# Designing a nanobody against a RelE/ParE family toxin

The target is a RelE/ParE family toxin from a type II toxin-antitoxin system.

Target sequence: MNQITFTRRALRDIKKLSLESQHRTELTIDALFDDVRAGDSLHGKWEGYWKLRAGDYRIIYLIKDESHVEIQYVRHRRKAYQRR

Starting nanobody: QVQLVESGGGLVQPGGSLRLSCAASRSIDDGSQVGWYRQAPGKERESVASHLALGFTKYADSVKGRFTISRDNAKNTVYLQMNSLKPEDTAVYYCTTFDSETNRNSWGQGTQVTVSS

The predicted pose of the binder on its target:
Amino acid sequence: MNQITFTRRALRDIKKLSLESQHRTELTIDALFDDVRAGDSLHGKWEGYWKLRAGDYRIIYLIKDESHVEIQYVRHRRKAYQRR
Amino acid sequence: QVQLVESGGGLVQPGGSLRLSCAASRSIDDGSQVGWYRQAPGKERESVASHLALGFTKYADSVKGRFTISRDNAKNTVYLQMNSLKPEDTAVYYCTTFDSETNRNSWGQGTQVTVSS
Repeated sequence: MNQITFTRRALRDIKKLSLESQHRTELTIDALFDDVRAGDSLHGKWEGYWKLRAGDYRIIYLIKDESHVEIQYVRHRRKAYQRR
Repeated sequence: QVQLVESGGGLVQPGGSLRLSCAASRSIDDGSQVGWYRQAPGKERESVASHLALGFTKYADSVKGRFTISRDNAKNTVYLQMNSLKPEDTAVYYCTTFDSETNRNSWGQGTQVTVSS
């Protein structure tokens, strides 16, 4: 299984979600245990970042190496790309 | 760096139970993954169970429903409850965590689990 770590920002973001959305996030992140590239790569000013889709939310992550991903933040799809 | 010490391994008959413990020398970051791996003779080390932030868990298919990982942050301890043990579970079991100070996993020394009649 790949290593999955969370930034303090990601922890705060997930804690704010409903329990249903937290569970959906857990199920969505599960794919990263087997494949660091399970999400979609981002482009332009977000080059190097990746995303997974969990309902109305986007899970933004970095691939730290071939066996490690770090969850950066979780945001509503309308706001996911407004910050650097 | 965090140091990890496993205990609770031993010899047990098929269908038996064991509880492994993993004591950490200091608190483990809430954002860090903790887990149990095992290695049988002549095989590659494999992940058995993982405990992520916020109580998220993942199990290998071969142990699902039989093994339970848990984490007591107040005691800096990770547990693996192993039930309905099978001969195929025979291995050295390793505790691991991501150590943010070294940006690498720390590993325990391992504890032997032997399931044999």

The site combines a strand surface (target Gln3 to Phe6, with His68 and Glu70) and helices carrying Arg8, Leu11, Lys15, Glu26, Ile29, Asp30 and Phe33. Numbering is sequential along each chain, without an antibody scheme. All structures and binding effects here are computed, not measured. Each design mutates the baseline, the best nanobody so far.

## Gln33 to Thr

It would seem that Gln33 to Thr leaves predicted affinity far lower. In CDR1, glutamine packs against target Gln3 and hydrogen bonds to the target's Ile4 backbone. Threonine, probably too short, only grazes Ile4. Binder Leu54 and Phe56 also lose target Leu11 and Phe6, respectively.

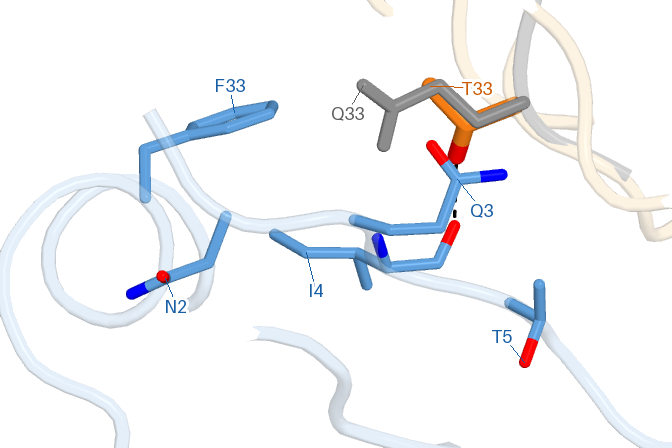
Gln33 to Thr near target Gln3 and Ile4, with the old side chain gray, the new orange and target residues blue. The close-ups each come from a single predicted structure, whose polar contacts are dashed; the text goes by what most predictions agree on, which may be fewer bonds.

## Gly31 to Val

The Gly31 to Val variant shows a predicted loss relative to the baseline. This CDR1 glycine makes a backbone hydrogen bond with target Phe6. Valine trades it for packing on target Arg8 and Leu11, while binder Asp30 gains a salt bridge to Arg8. Added contacts evidently do not guarantee a gain.

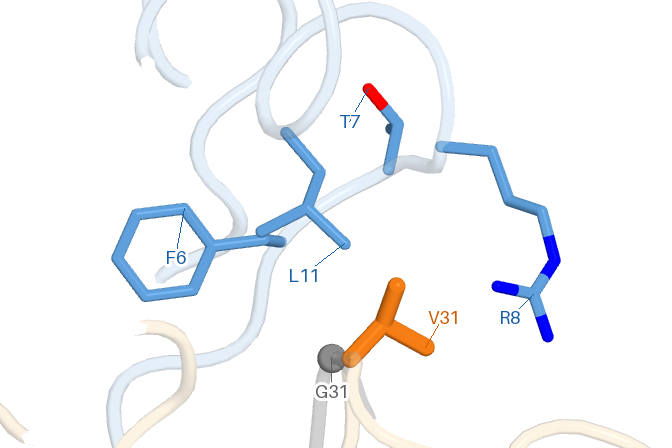
Gly31 to Val beside target Phe6, Arg8 and Leu11.

## Ser32 to Tyr, Tyr59 to Trp, Phe98 to Ser

With Ser32 to Tyr, Tyr59 to Trp and Phe98 to Ser, predicted binding suffers badly, and no reliable pose emerges. The first two enlarge residues that only brush target Thr5 and Met1. The third removes a CDR3 ring lying on target Gln3, Thr5 and His68. Crowding or lost packing could be responsible.

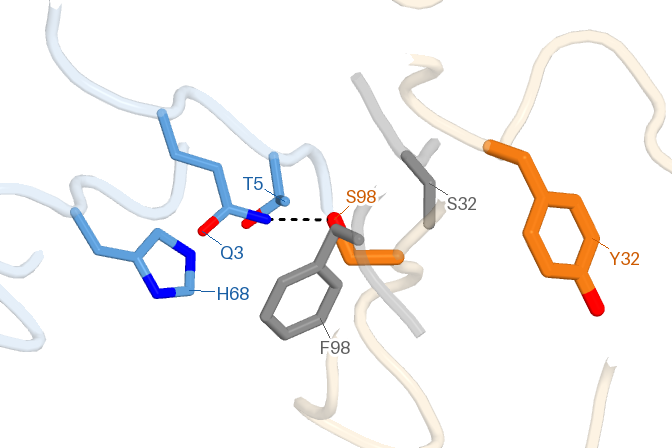
Phe98 to Ser and Ser32 to Tyr near target Gln3, Thr5 and His68.

## Phe98 to Gln

With Phe98 to Gln, the binder is predicted to bind more tightly. Glutamine covers the same target Gln3, Thr5 and His68, and may suit this polar patch better than phenylalanine. Binder Gln33 and Tyr37 gain hydrogen bonds to Gln3, and binder Ser100 settles on Thr5, though binder Ser50 loses its packing on target Phe33. This becomes the baseline.

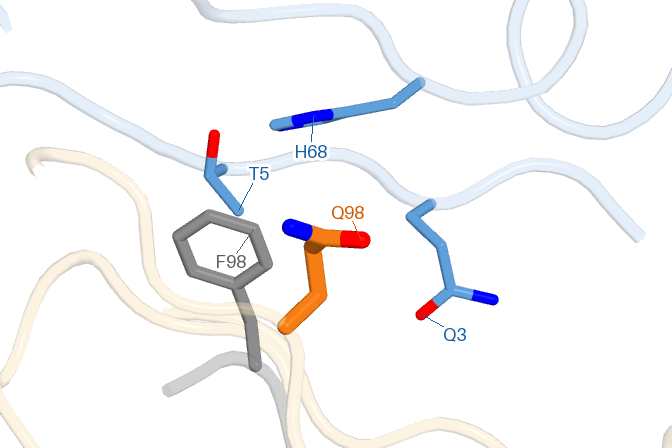
Phe98 to Gln against target Gln3, Thr5 and His68.

## Asp30 to Glu, Asn103 to Ser, Asn105 to Gln

The variant with Asp30 to Glu, Asn103 to Ser and Asn105 to Gln performs better in the predictions. Where aspartate grazed target Leu11, the longer glutamate packs on it and forms a salt bridge with target Lys15. In CDR3, Ser103 keeps the hydrogen bond to target His68, and Gln105 just reaches target Gln3. Binder Phe56 adds target Ile29. No mutation is isolated, and all three carry forward.

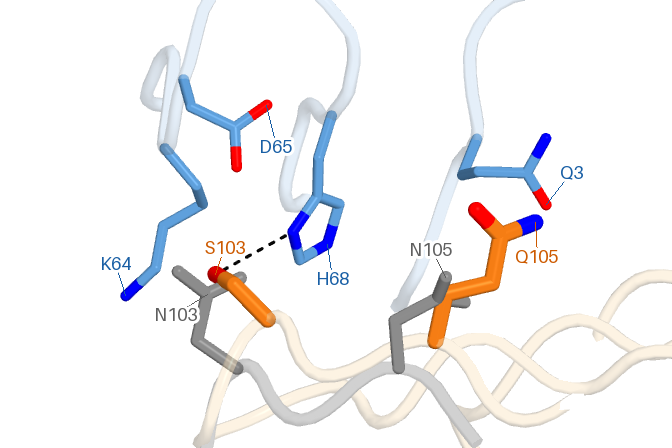
Asn103 to Ser and Asn105 to Gln near target Gln3 and His68.

## Ser32 to Arg, Gln33 to Lys, Ser100 to Arg

Ser32 to Arg, Gln33 to Lys and Ser100 to Arg leave predicted affinity much lower, without a dependable pose. In the baseline, Gln33 hydrogen bonds to target Gln3 and Ile4, and Ser100 to target Glu70 and the Phe6 backbone. Long, positive side chains may disrupt this close polar network.

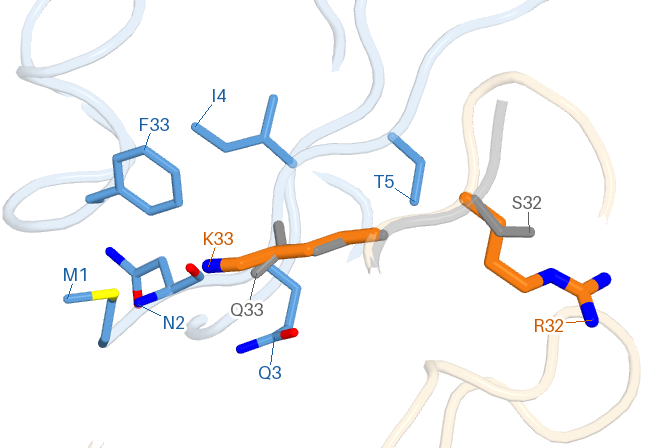
Gln33 to Lys and Ser32 to Arg, laid onto the earlier pose near target Gln3, Ile4 and Thr5.

## Gln33 to Phe, Ser50 to Leu, Ser103 to Gln

Gln33 to Phe, Ser50 to Leu and Ser103 to Gln give a computed loss. Leu50 in CDR2 packs more fully on target Met1 and Phe33. However, the new ring at binder position 33 touches target Gln3 without glutamine's hydrogen bonds, Gln103 loses target His68, and binder Gln98 leaves its patch. These losses seem to outweigh the packing and new hydrogen bonds from binder Ser47 and Gln105.

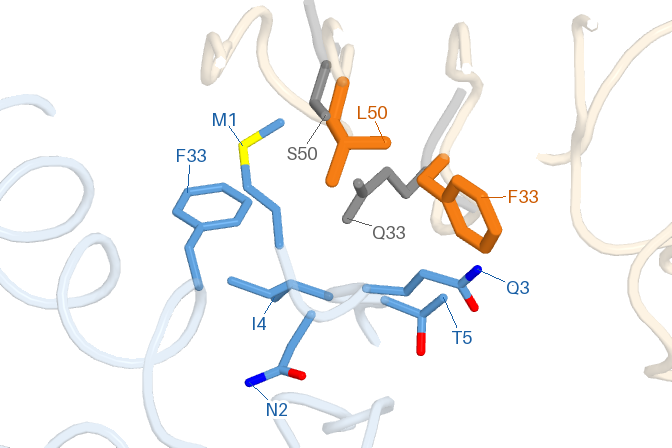
Gln33 to Phe and Ser50 to Leu near target Met1, Gln3 and Phe33.

## Gly31 to Asp, Leu52 to Gln, Lys58 to Leu

With Gly31 to Asp, Leu52 to Gln and Lys58 to Leu, predicted binding suffers greatly and the pose is uncertain. In CDR2, Leu52 sits on hydrophobic target Ile4, Phe6 and Phe33, and Lys58 pairs with target Asp30. The mutations make the first polar, remove the second's charge and add an acid beside Phe6; each could contribute.

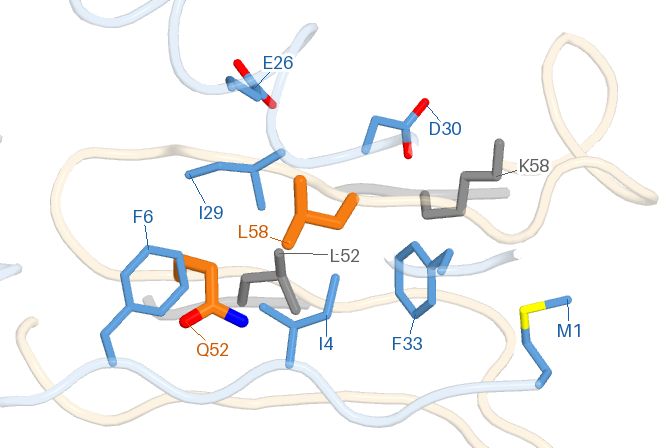
Lys58 to Leu and Leu52 to Gln near target Ile4, Phe6, Asp30 and Phe33.

## Gly31 to Arg, Phe56 to Leu, Thr57 to Asn

With Gly31 to Arg, Phe56 to Leu and Thr57 to Asn, the modelled binder holds far less tightly. Arg31 keeps the backbone bond and adds packing, but brings positive charge near target Arg8. In CDR2, Leu56 gives up the ring's packing on target Phe6, Glu26 and Ile29, and Asn57 loses a backbone hydrogen bond to Glu26. Both repulsion and lost contact are plausible causes.

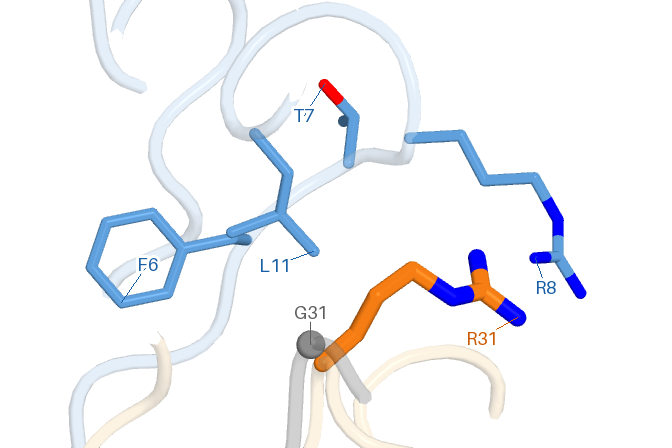
Gly31 to Arg beside target Phe6, Thr7, Arg8 and Leu11.

## Glu30 to Ser, Ser32 to Asn, Ala53 to Glu

The variant with Glu30 to Ser, Ser32 to Asn and Ala53 to Glu performs far worse in the predictions, finding no convincing pose. Serine cannot keep the salt bridge to target Lys15, and glutamate puts charge where alanine packed on target Phe6. Either could be costly.

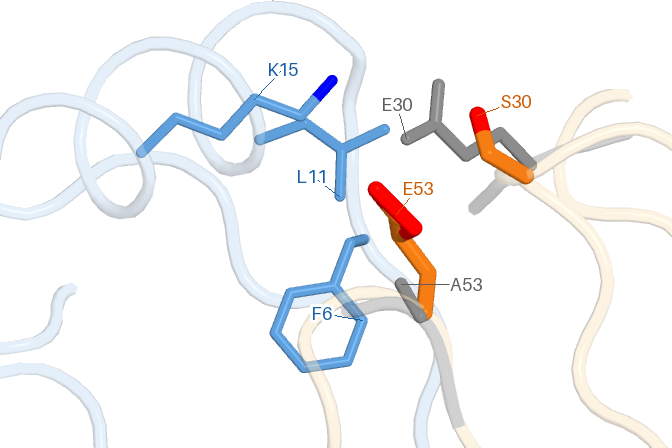
Ala53 to Glu and Glu30 to Ser, laid onto the earlier pose near target Phe6, Leu11 and Lys15.

## Gly31 to Phe

It would seem that Gly31 to Phe lowers predicted affinity sharply. No trustworthy pose remains, suggesting that a rigid ring fits poorly where the binder's backbone meets target Phe6.

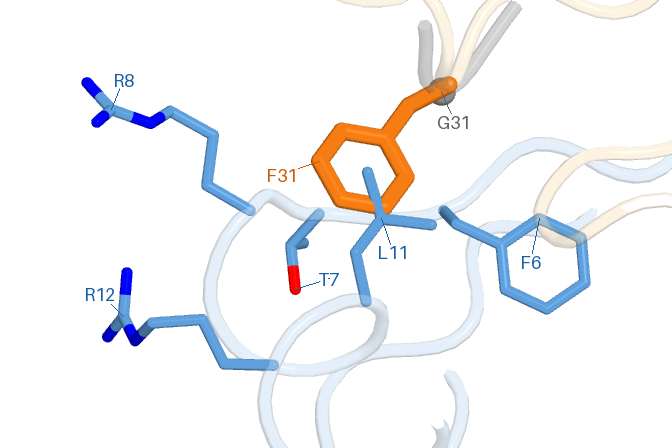
Gly31 to Phe, laid onto the earlier pose near target Phe6, Arg8 and Leu11.

## Gln98 to Tyr

For Gln98 to Tyr, the computed result is a loss. Tyrosine keeps the packing on target Gln3, Thr5 and His68 and adds a hydrogen bond to His68. Binder Ser103 loses its own bond to His68, however, and binder Phe56 and Thr57 lose target Ile29 and Glu26, respectively. The ring may shift how the nanobody sits.

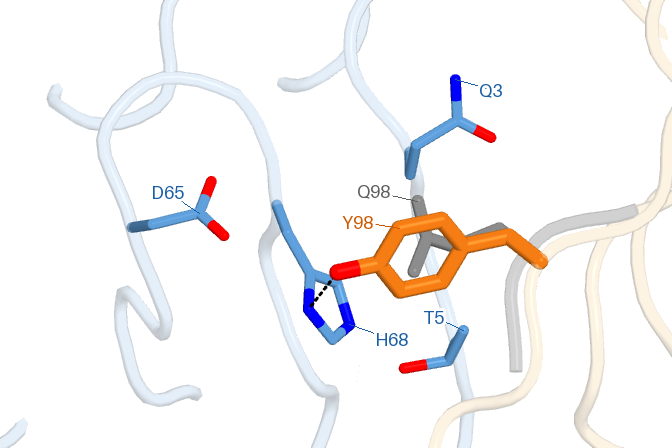
Gln98 to Tyr against target Gln3, Thr5 and His68.

## Glu30 to Asp, Leu52 to Glu, Phe56 to His

With Glu30 to Asp, Leu52 to Glu and Phe56 to His, predicted binding suffers severely, with no credible pose. The acid that reached target Lys15 shortens, and both hydrophobic residues on target Phe6 turn polar. Burying a charge at position 52 is a likely, though unisolated, cost.

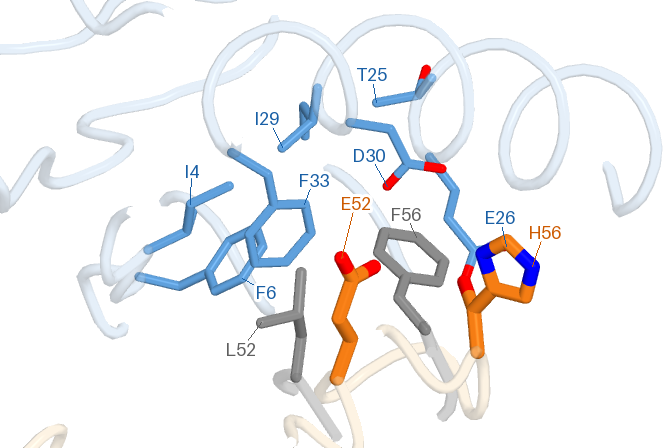
Leu52 to Glu and Phe56 to His near target Ile4, Phe6, Ile29 and Phe33.

## Gly31 to Val on the current baseline

With Gly31 to Val, the binder is again predicted to bind less tightly. This time valine keeps the backbone bond and packs on target Phe6 and Arg8, while binder Asp29 pairs with Arg8. Binder Phe56 loses target Ile29, but the contacts do not clearly explain the drop.

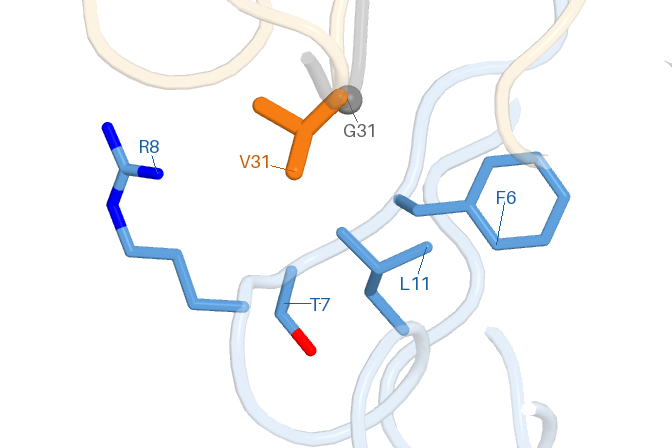
Gly31 to Val beside target Phe6 and Arg8.

## Gly31 to Val, Gln98 to Tyr, Glu101 to Asp

The variant with Gly31 to Val, Gln98 to Tyr and Glu101 to Asp performs better in the predictions and becomes the baseline. Val31 packs on target Phe6, Arg8 and Leu11, and Tyr98 on target Thr5 and His68. Whereas Glu101 in CDR3 brushed target Lys64 and Glu70, Asp101 forms a salt bridge with Arg8, as does binder Asp29. Several hydrogen bonds disappear, including those to the target's Phe6 backbone from position 31 and Ile4 backbone from Gln33. Since Val31 and Tyr98 each lose alone, the gain presumably depends on Asp101 or on the combination.

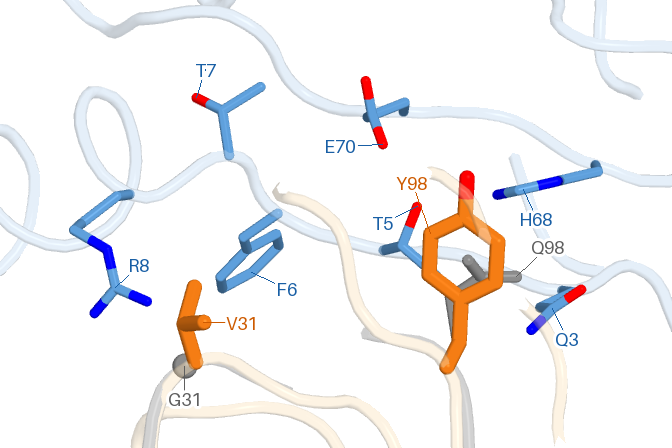
Gln98 to Tyr and Gly31 to Val near target Thr5, Phe6, Arg8 and His68, with the old binder laid onto the new pose.

## Gln33 to Leu, Leu52 to Met, Lys58 to His

Gln33 to Leu, Leu52 to Met and Lys58 to His leave predicted affinity far lower. Leu33 retains packing but cannot hydrogen bond to target Gln3, Met52 loses target Ile4, and His58 loses the salt bridge to target Asp30. Keeping much of the packing seems insufficient without these specific interactions.

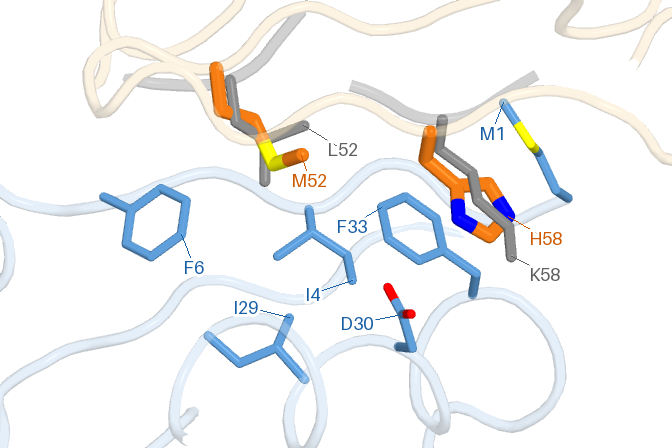
Leu52 to Met and Lys58 to His near target Ile4, Phe6, Asp30 and Phe33.

## What the target wants

The best design carries Glu30, Val31, Tyr98, Asp101, Ser103 and Gln105. It is predicted to bind far better than the start, with a confidently modelled interface.

Its sequence: QVQLVESGGGLVQPGGSLRLSCAASRSIDEVSQVGWYRQAPGKERESVASHLALGFTKYADSVKGRFTISRDNAKNTVYLQMNSLKPEDTAVYYCTTYDSDTSRQSWGQGTQVTVSS

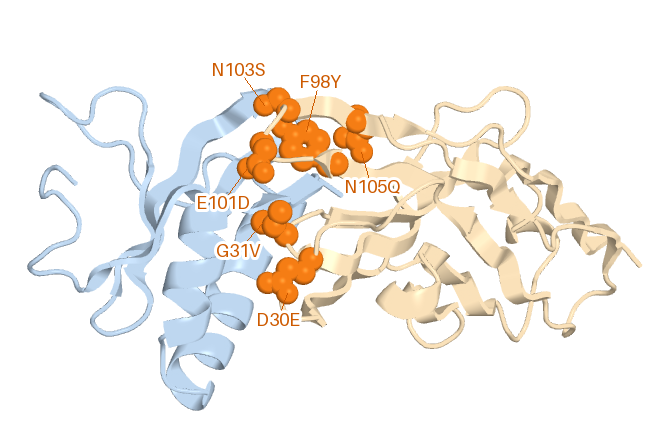
The final complex, with the target pale blue, the binder pale orange and side chains that differ from the start as orange spheres.

The predictions favor hydrophobic CDR2 residues, with Leu52, Ala53 and Phe56 around target Phe6 and Leu54 on the helix bearing Leu11. They also favor complementary charges: binder Asp29 and Asp101 for target Arg8, Glu30 for target Lys15, and Lys58 for target Asp30.

Along the target's strand, they favor hydrogen bonding from binder Gln33, where every replacement accompanies a loss. Binder positions 31 and 98 depend on context: glycine and glutamine are preferred in single swaps, while valine and tyrosine gain together alongside Asp101.

The predictions argue against a ring at binder position 31 and, on evidence from combined mutations only, against polar residues facing target Phe6, positive charge near target Arg8, and enlarging binder Ser32 or Ser100.